Scientist: The target is a DUF4189 domain-containing protein from unclassified Rhodanobacter.

Target sequence: MNHCTVKAWSLLALLFLVSSPIKAQTHPCGAGPGPGEVQVGESPGGNGLAPTPMCNWTNGNQSQGPLRPPMHWTTQWGAIATDGAKGILGAVTNLAGKDLAQQSALAECQAKGGLQCKIQIAYDNECAAMVVGDNGFNANAAASVDKAIELAMKTCTANTANCHVYYSACSKPLLVQ

Starting binder: VLKFYDKDTGRLSREILEWIEKQLEKGRIKVAIDYLDREREAAYGPDEYMDYDQLRKELKRLQQ

Backbone model:
């Protein structure tokens, strides 16, 4: 008995494992396998240039391929408050809670001389934009500044003329150790 | 093709969006949300995190 026959049998066993019958567990896995995942292939390229890694869930007994430290993300809040009659804006970013962000935005609006400050938007792990036109203003949030501006401009131009971006900012999630 | 996600300004790949749509067609909106939650937490950077989180929030609105 030589080692070649043993190696061939081991390769055949691995091929059967690659063709798992549980295809509903196979899913795209962004930048690669995370905790509790194992990469089983790549899809063809999509809207982007590169193929997307494809993963299966592990049963908790499989070791990960590459050692990847855990990612720990913390939510960050922002808010925009305005006194529309006075044209005053208070805005904050990167705060740990919704209520804190709203109260801080109102306080900034008031400190600038706003008498009837109101919350326009509170947002988490997003970017926001406020757009102003001749007869109104509005704010939107989205995953990027460009998208937030696009949405806010679309709303503004549907309702009034001479729309322009007055404010934009992001409250991006914070990676913690 | 996802109708509620703007593919022209979104940064998620076609493969991800098609997989999500397949789950929605099968009535598995919770599976799709749980997938997005996990991919969000596994993101390498804040922009990737926000892309997954935006779609996750959109799907959560559909449960309402």
């Amino acid at each position: 008995m030589n080692h070649c026959t043993v190696k061939a049998w081991s390769l055949l066993a691995l091929l059967f494992l690659v063709s798992s019958p549980i295809k509903a567990q196979t899913h795209p896995c962004g930048a690669g396998p995370g905790p509790g995942e194992v990469q089983v292939g790549e899809s063809p390229g999509g809207n982007g240039l590169a193929p997307t890694p494809m993963c299966n869930w592990t049963n908790g007994n499989q070791s990960q391929g590459p050692l990847r430290p855990p990612m720990h993300w913390t939510t960050q809040w922002g808010a925009i408050a305005t006194d529309g009659a006075k044209g005053i804006l208070g805005a904050v970013t990167n705060l740990a809670g919704k209520d804190l962000a709203q109260q801080s935005a109102l306080a900034e609006c008031q400190a600038k001389g706003g008498l009837q400050c109101k919350i326009q938007i509170a947002y988490d792990n997003e970017c926001a934009a406020m757009v102003v036109g001749d007869n109104g203003f509005n704010a939107n949030a989205a995953a990027s500044v460009d998208k937030a501006i696009e949405l806010a401009m679309k709303t503004c131009t549907a309702n009034t003329a001479n729309c322009h971006v007055y404010y934009s900012a992001c409250s991006k999630p914070l990676l913690v150790q | 093709v996802l109708k509620f996600y703007d593919k022209d300004t979104g940064r998620l790949s076609r493969e991800i969006l098609e997989w999500i749509e397949k789950q929605l067609e099968k009535g598995r909106i919770k599976v799709a949300i749980d997938y997005l939650d996990r991919e969000r937490e596994a993101a390498y950077g804040p922009d990737e995190y926000m892309d997954y989180d935006q779609l996750r929030k959109e799907l959560k609105r559909l449960q309402q």

All structures and outcomes here are computed predictions, untested by experiment.

What happens when a candidate changes the binder's tyrosine 35 to histidine and tyrosine 49 to leucine?

Colleague: The modelled interface deteriorates, so the starting design remains the parent. His35 keeps a hydrogen bond to the backbone of target Pro28 but stops packing against that residue and His27. Leu49 still meets target Trp73 and Pro173 but loses Asn125. The binder also shifts, and either mutation could be responsible.

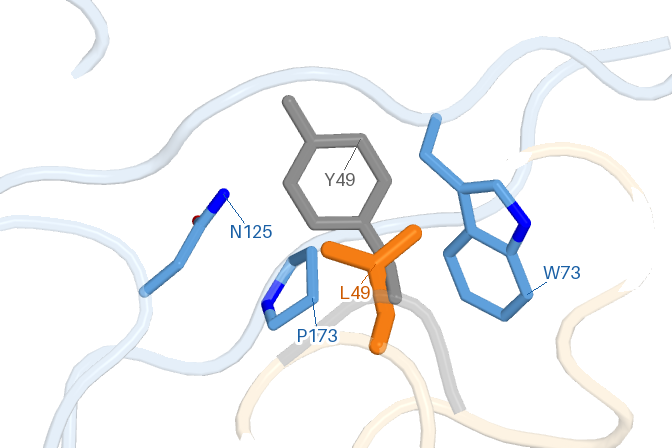
Tyrosine 49 to leucine, with the old side chain gray, the new one orange, and target Trp73, Asn125 and Pro173 blue. In every panel, a dashed line is a polar contact in that particular model; only those that persist from model to model count as bonds in the text.

Scientist: What about tyrosine 49 to serine alone?

Colleague: It is predicted to bind much more weakly. Like leucine, serine at this third-helix position retains target Trp73 and Pro173 but loses Asn125, and the binder moves. Tyrosine's large ring probably helps by spanning all three.

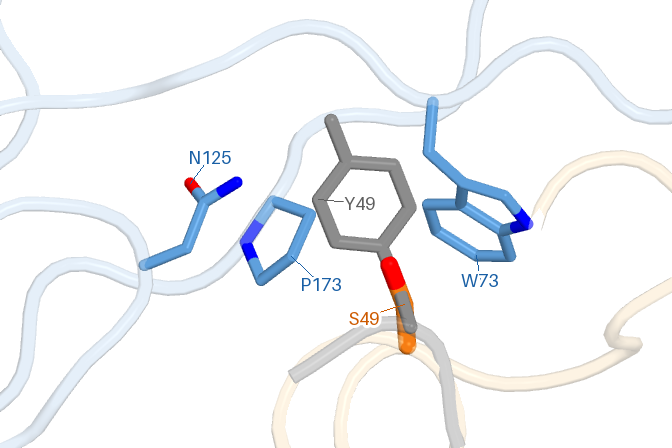
Tyrosine 49 to serine, with target Trp73, Asn125 and Pro173.

Scientist: And aspartate 51 to serine?

Colleague: The predicted effect is neutral, and the parent stays. Either residue only grazes target Ala143. Elsewhere, binder Lys7 gains a salt bridge to target Glu126 while binder Asp6 loses one to target Lys147, perhaps an even trade.

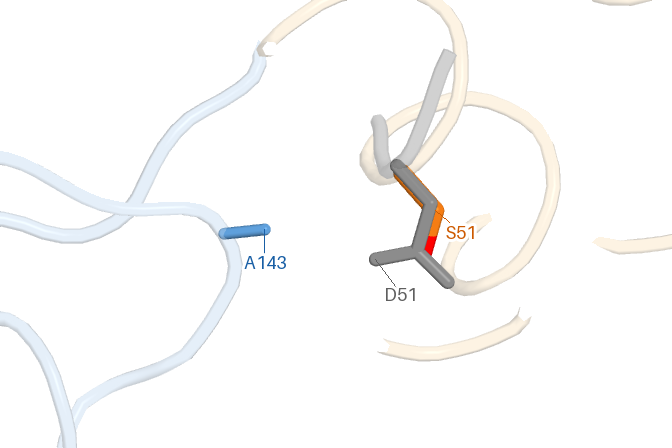
Aspartate 51 to serine, with target Ala143.

Scientist: How does arginine 40 to lysine fare?

Colleague: Expected affinity is about the same, so it is not kept. Both side chains are positive, and this second-helix position hardly reaches target Trp73, which may explain the indifference despite a shift in the binder's placement.

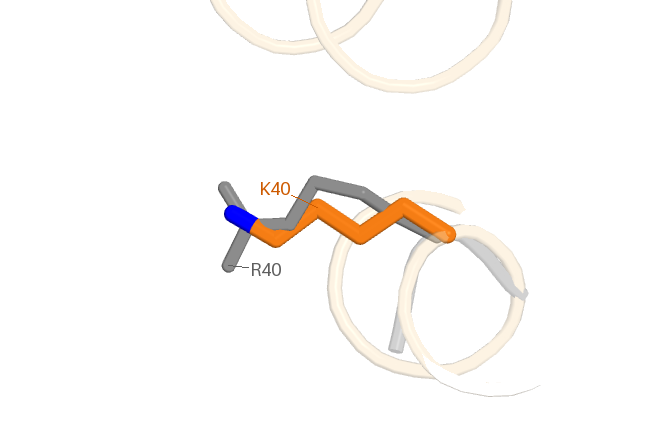
Arginine 40 to lysine, with the old binder overlaid on the new pose.

Scientist: What does methionine 50 to tyrosine do?

Colleague: It is predicted to destabilize the complex severely. Met50, in the third helix, nestles among target Asn125, Glu126, Ala143, Lys172 and Pro173. With tyrosine, the binder cannot be placed reliably, so its contacts are unknown. A flexible methionine may fit where a broad, rigid ring cannot.

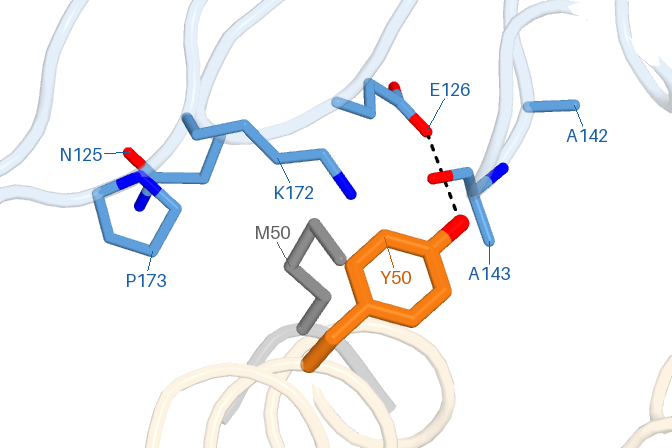
Methionine 50 to tyrosine, with target Asn125, Glu126, Ala143, Lys172 and Pro173.

Scientist: Suppose a candidate combines glutamate 39 to arginine with glutamine 54 to threonine.

Colleague: The modelled interface improves greatly, and this becomes the parent. In the second helix, Glu39 contacts target Cys29 and Gly30 but sits near the negative Glu37. Arg39 removes that likely repulsion, hydrogen bonds to the backbone of target Pro35 and lies against Trp57. In the third helix, Thr54 swaps glutamine's contacts with target Ala143 for a hydrogen bond to Glu126. The binder also repositions, and neither mutation can be credited alone.

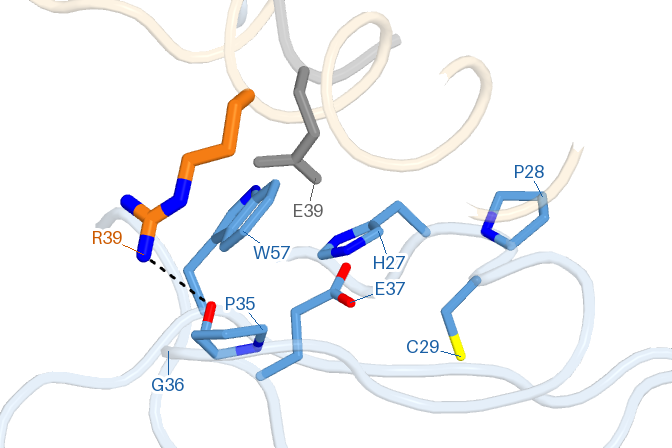
Glutamate 39 to arginine, with target Cys29, Pro35, Glu37 and Trp57.

Scientist: From that parent, what about threonine 54 to tyrosine?

Colleague: Predicted binding is essentially unchanged, so Thr54 stays. Tyrosine trades the hydrogen bond to target Glu126 for one to the Ala141 backbone, and covers Glu126 and Ala141 through Ala143. Binder Lys7 loses its contact with target Ala142, possibly offsetting the extra packing.

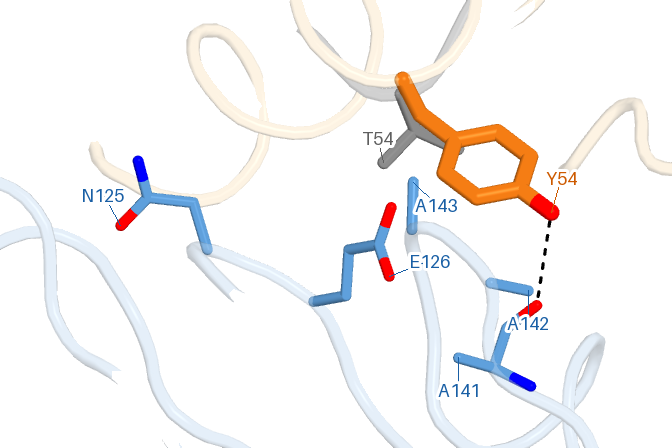
Threonine 54 to tyrosine, with target Glu126, Ala141, Ala142 and Ala143.

Scientist: And proline 46 to isoleucine?

Colleague: That is expected to reduce affinity sharply. Both residues rest against target Trp73, Lys172 and Pro173, so the local contacts don't explain it. Proline's rigid ring may set the geometry at the start of the third helix. Farther away, binder Asp6, Lys7 and Arg11 each lose a contact.

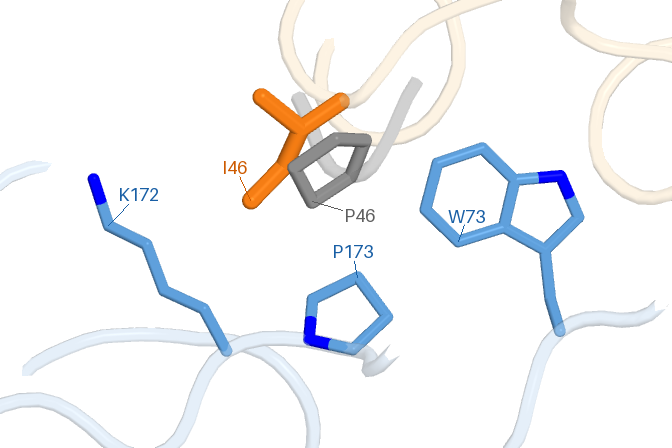
Proline 46 to isoleucine, with target Trp73, Lys172 and Pro173.

Scientist: What comes of glutamate 15 to asparagine with aspartate 53 to tyrosine?

Colleague: The predicted effect is negative. Asn15 leaves target Pro35 and hydrogen bonds to Thr52. Tyr53 replaces a like-charge pairing with target Asp124 by a hydrogen bond and packing. That looks favorable locally, but the binder shifts, and its Ile16 and Trp19 leave target Pro35 and Gly34. Moving the first helix off that loop may outweigh the new bonds.

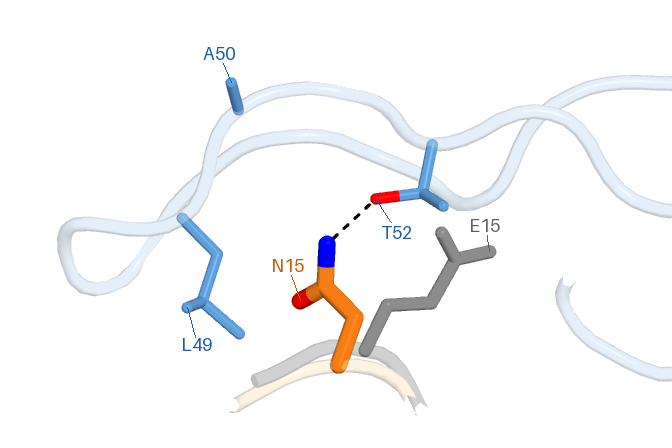
Glutamate 15 to asparagine, with target Leu49, Ala50 and Thr52 and the old binder overlaid on the new pose.

Scientist: How about tyrosine 35 to alanine?

Colleague: This candidate is predicted to bind more weakly. In the current parent, Tyr35 reaches from the second helix to target Gly34, Pro35 and Glu37, hydrogen bonding to the Pro35 backbone. Alanine makes no lasting contact, presumably because it is too short.

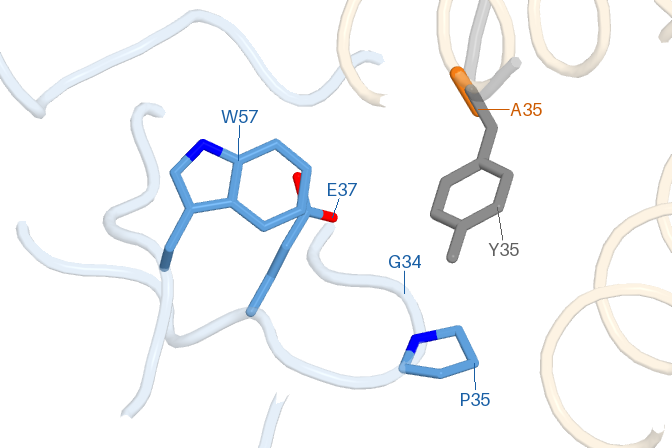
Tyrosine 35 to alanine, with target Gly34, Pro35, Glu37 and Trp57.

Scientist: And arginine 39 to histidine together with arginine 40 to lysine?

Colleague: The pair is predicted to destabilize the complex. His39 stays against target Trp57 and hydrogen bonds to Glu37 instead of the Pro35 backbone. Lys40 remains peripheral. Its neutrality in the earlier parent points toward histidine as the cause, though this candidate doesn't isolate it.

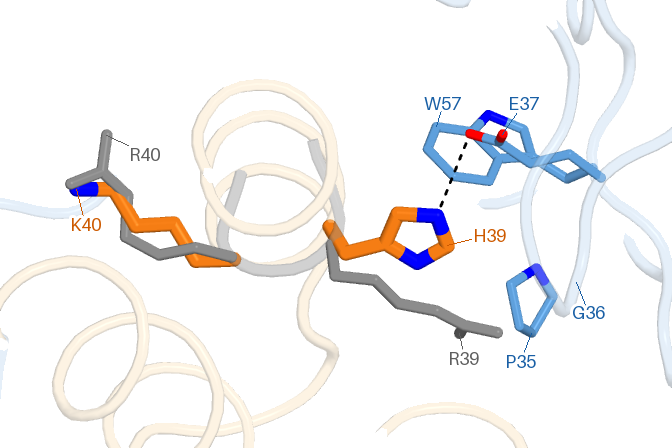
Arginine 39 to histidine and arginine 40 to lysine, with target Pro35, Gly36, Glu37 and Trp57.

Scientist: What does aspartate 6 to glutamate do?

Colleague: It is expected to enhance affinity, and the candidate becomes the parent. Asp6, in a binder loop, hydrogen bonds through its backbone to target Lys147. Glu6 has the same charge and a longer reach, yet only brushes target Lys147 and Leu151. The contacts don't explain the gain.

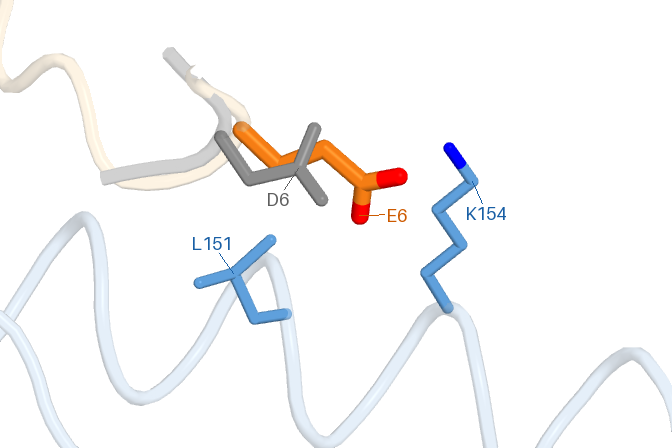
Aspartate 6 to glutamate, with target Leu151 and Lys154.

Scientist: What about tryptophan 19 to phenylalanine?

Colleague: The modelled interface holds steady, and Trp19 stays. Either ring extends from the first helix onto target Gly34 and Pro35, suggesting that the smaller aromatic covers this patch adequately.

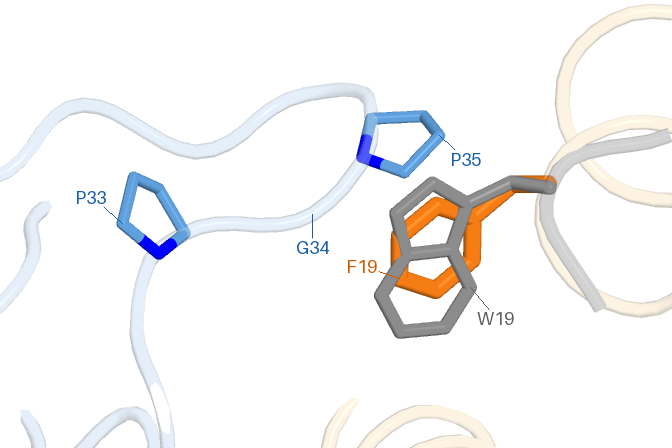
Tryptophan 19 to phenylalanine, with target Pro33, Gly34 and Pro35.

Scientist: How do aspartate 8 to tyrosine and alanine 43 to tyrosine fare together?

Colleague: Their predicted effect is strongly negative. Both lie in binder loops. Tyr8 loses the hydrogen bond from its backbone to target Lys147. Ala43 only skims target Met71 and Trp73, whereas Tyr43 presses against Gln64, Gly65, Arg68 and Met71. The lost bond, the lost charge or the added bulk could each contribute.

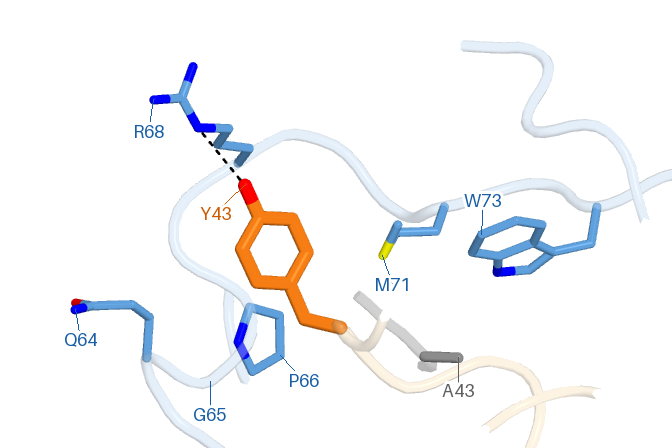
Alanine 43 to tyrosine, with target Gln64, Gly65, Arg68 and Met71.

Scientist: And aspartate 53 to threonine with lysine 57 to alanine?

Colleague: The modelled interface deteriorates markedly. Thr53 removes a negative charge near target Asp124 and touches Ala143, but Ala57 gives up lysine's salt bridge and hydrogen bond to Asp124. Binder Lys7 also loses its salt bridge to target Glu126. Losing both links to this acidic patch probably outweighs any relief of repulsion, although the two mutations aren't separated.

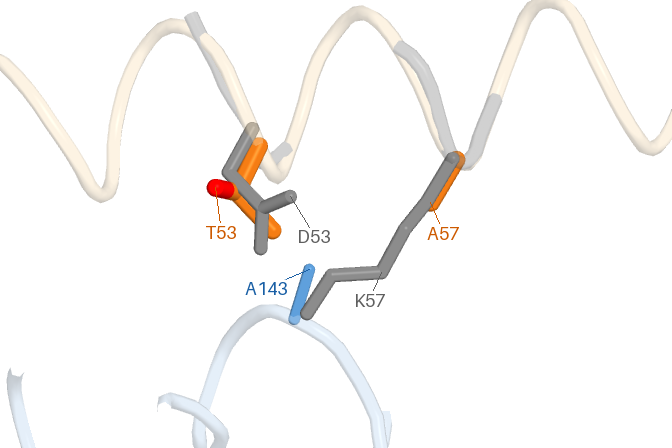
Aspartate 53 to threonine and lysine 57 to alanine, with target Ala143 and the old binder overlaid on the new pose.

Scientist: Which design is best overall?

Colleague: The one carrying aspartate 6 to glutamate, glutamate 39 to arginine and glutamine 54 to threonine. It is predicted to bind much more tightly than the start, with a confidently modelled interface.

Final binder: VLKFYEKDTGRLSREILEWIEKQLEKGRIKVAIDYLDRRREAAYGPDEYMDYDTLRKELKRLQQ

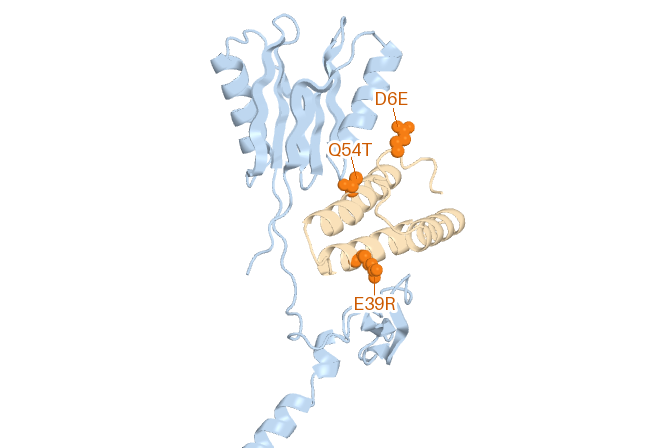
The final complex, with the target pale blue, the binder pale orange and the mutated side chains as orange spheres.

Scientist: So what does this target want from a binder?

Colleague: The predictions favor a third helix that sets Pro46, Tyr49 and Met50 against the target surface around Trp73, Asn125, Lys172 and Pro173: a rigid proline, a large aromatic and a flexible hydrophobic chain. Nearby, positive binder residues Lys57 and Lys7 complement target Asp124 and Glu126.

The target's Gly34 and Pro35 appear to suit aromatic rings, with tyrosine at binder position 35 and either tryptophan or phenylalanine at 19. Binder Arg38 pairs with target Glu37, and binder Arg39, favored together with Thr54, joins it against target Trp57. On the binder, position 54 also accepts tyrosine, glutamate is preferred to aspartate at 6, and peripheral positions 40 and 51 tolerate modest changes in the starting design.

The predictions argue against shrinking binder Tyr35 or Tyr49, putting isoleucine at 46 or tyrosine at 50, and stripping away the salt bridges to the target's acidic patch. Added bulk also deserves caution, since extra contacts alone do not ensure tighter predicted binding.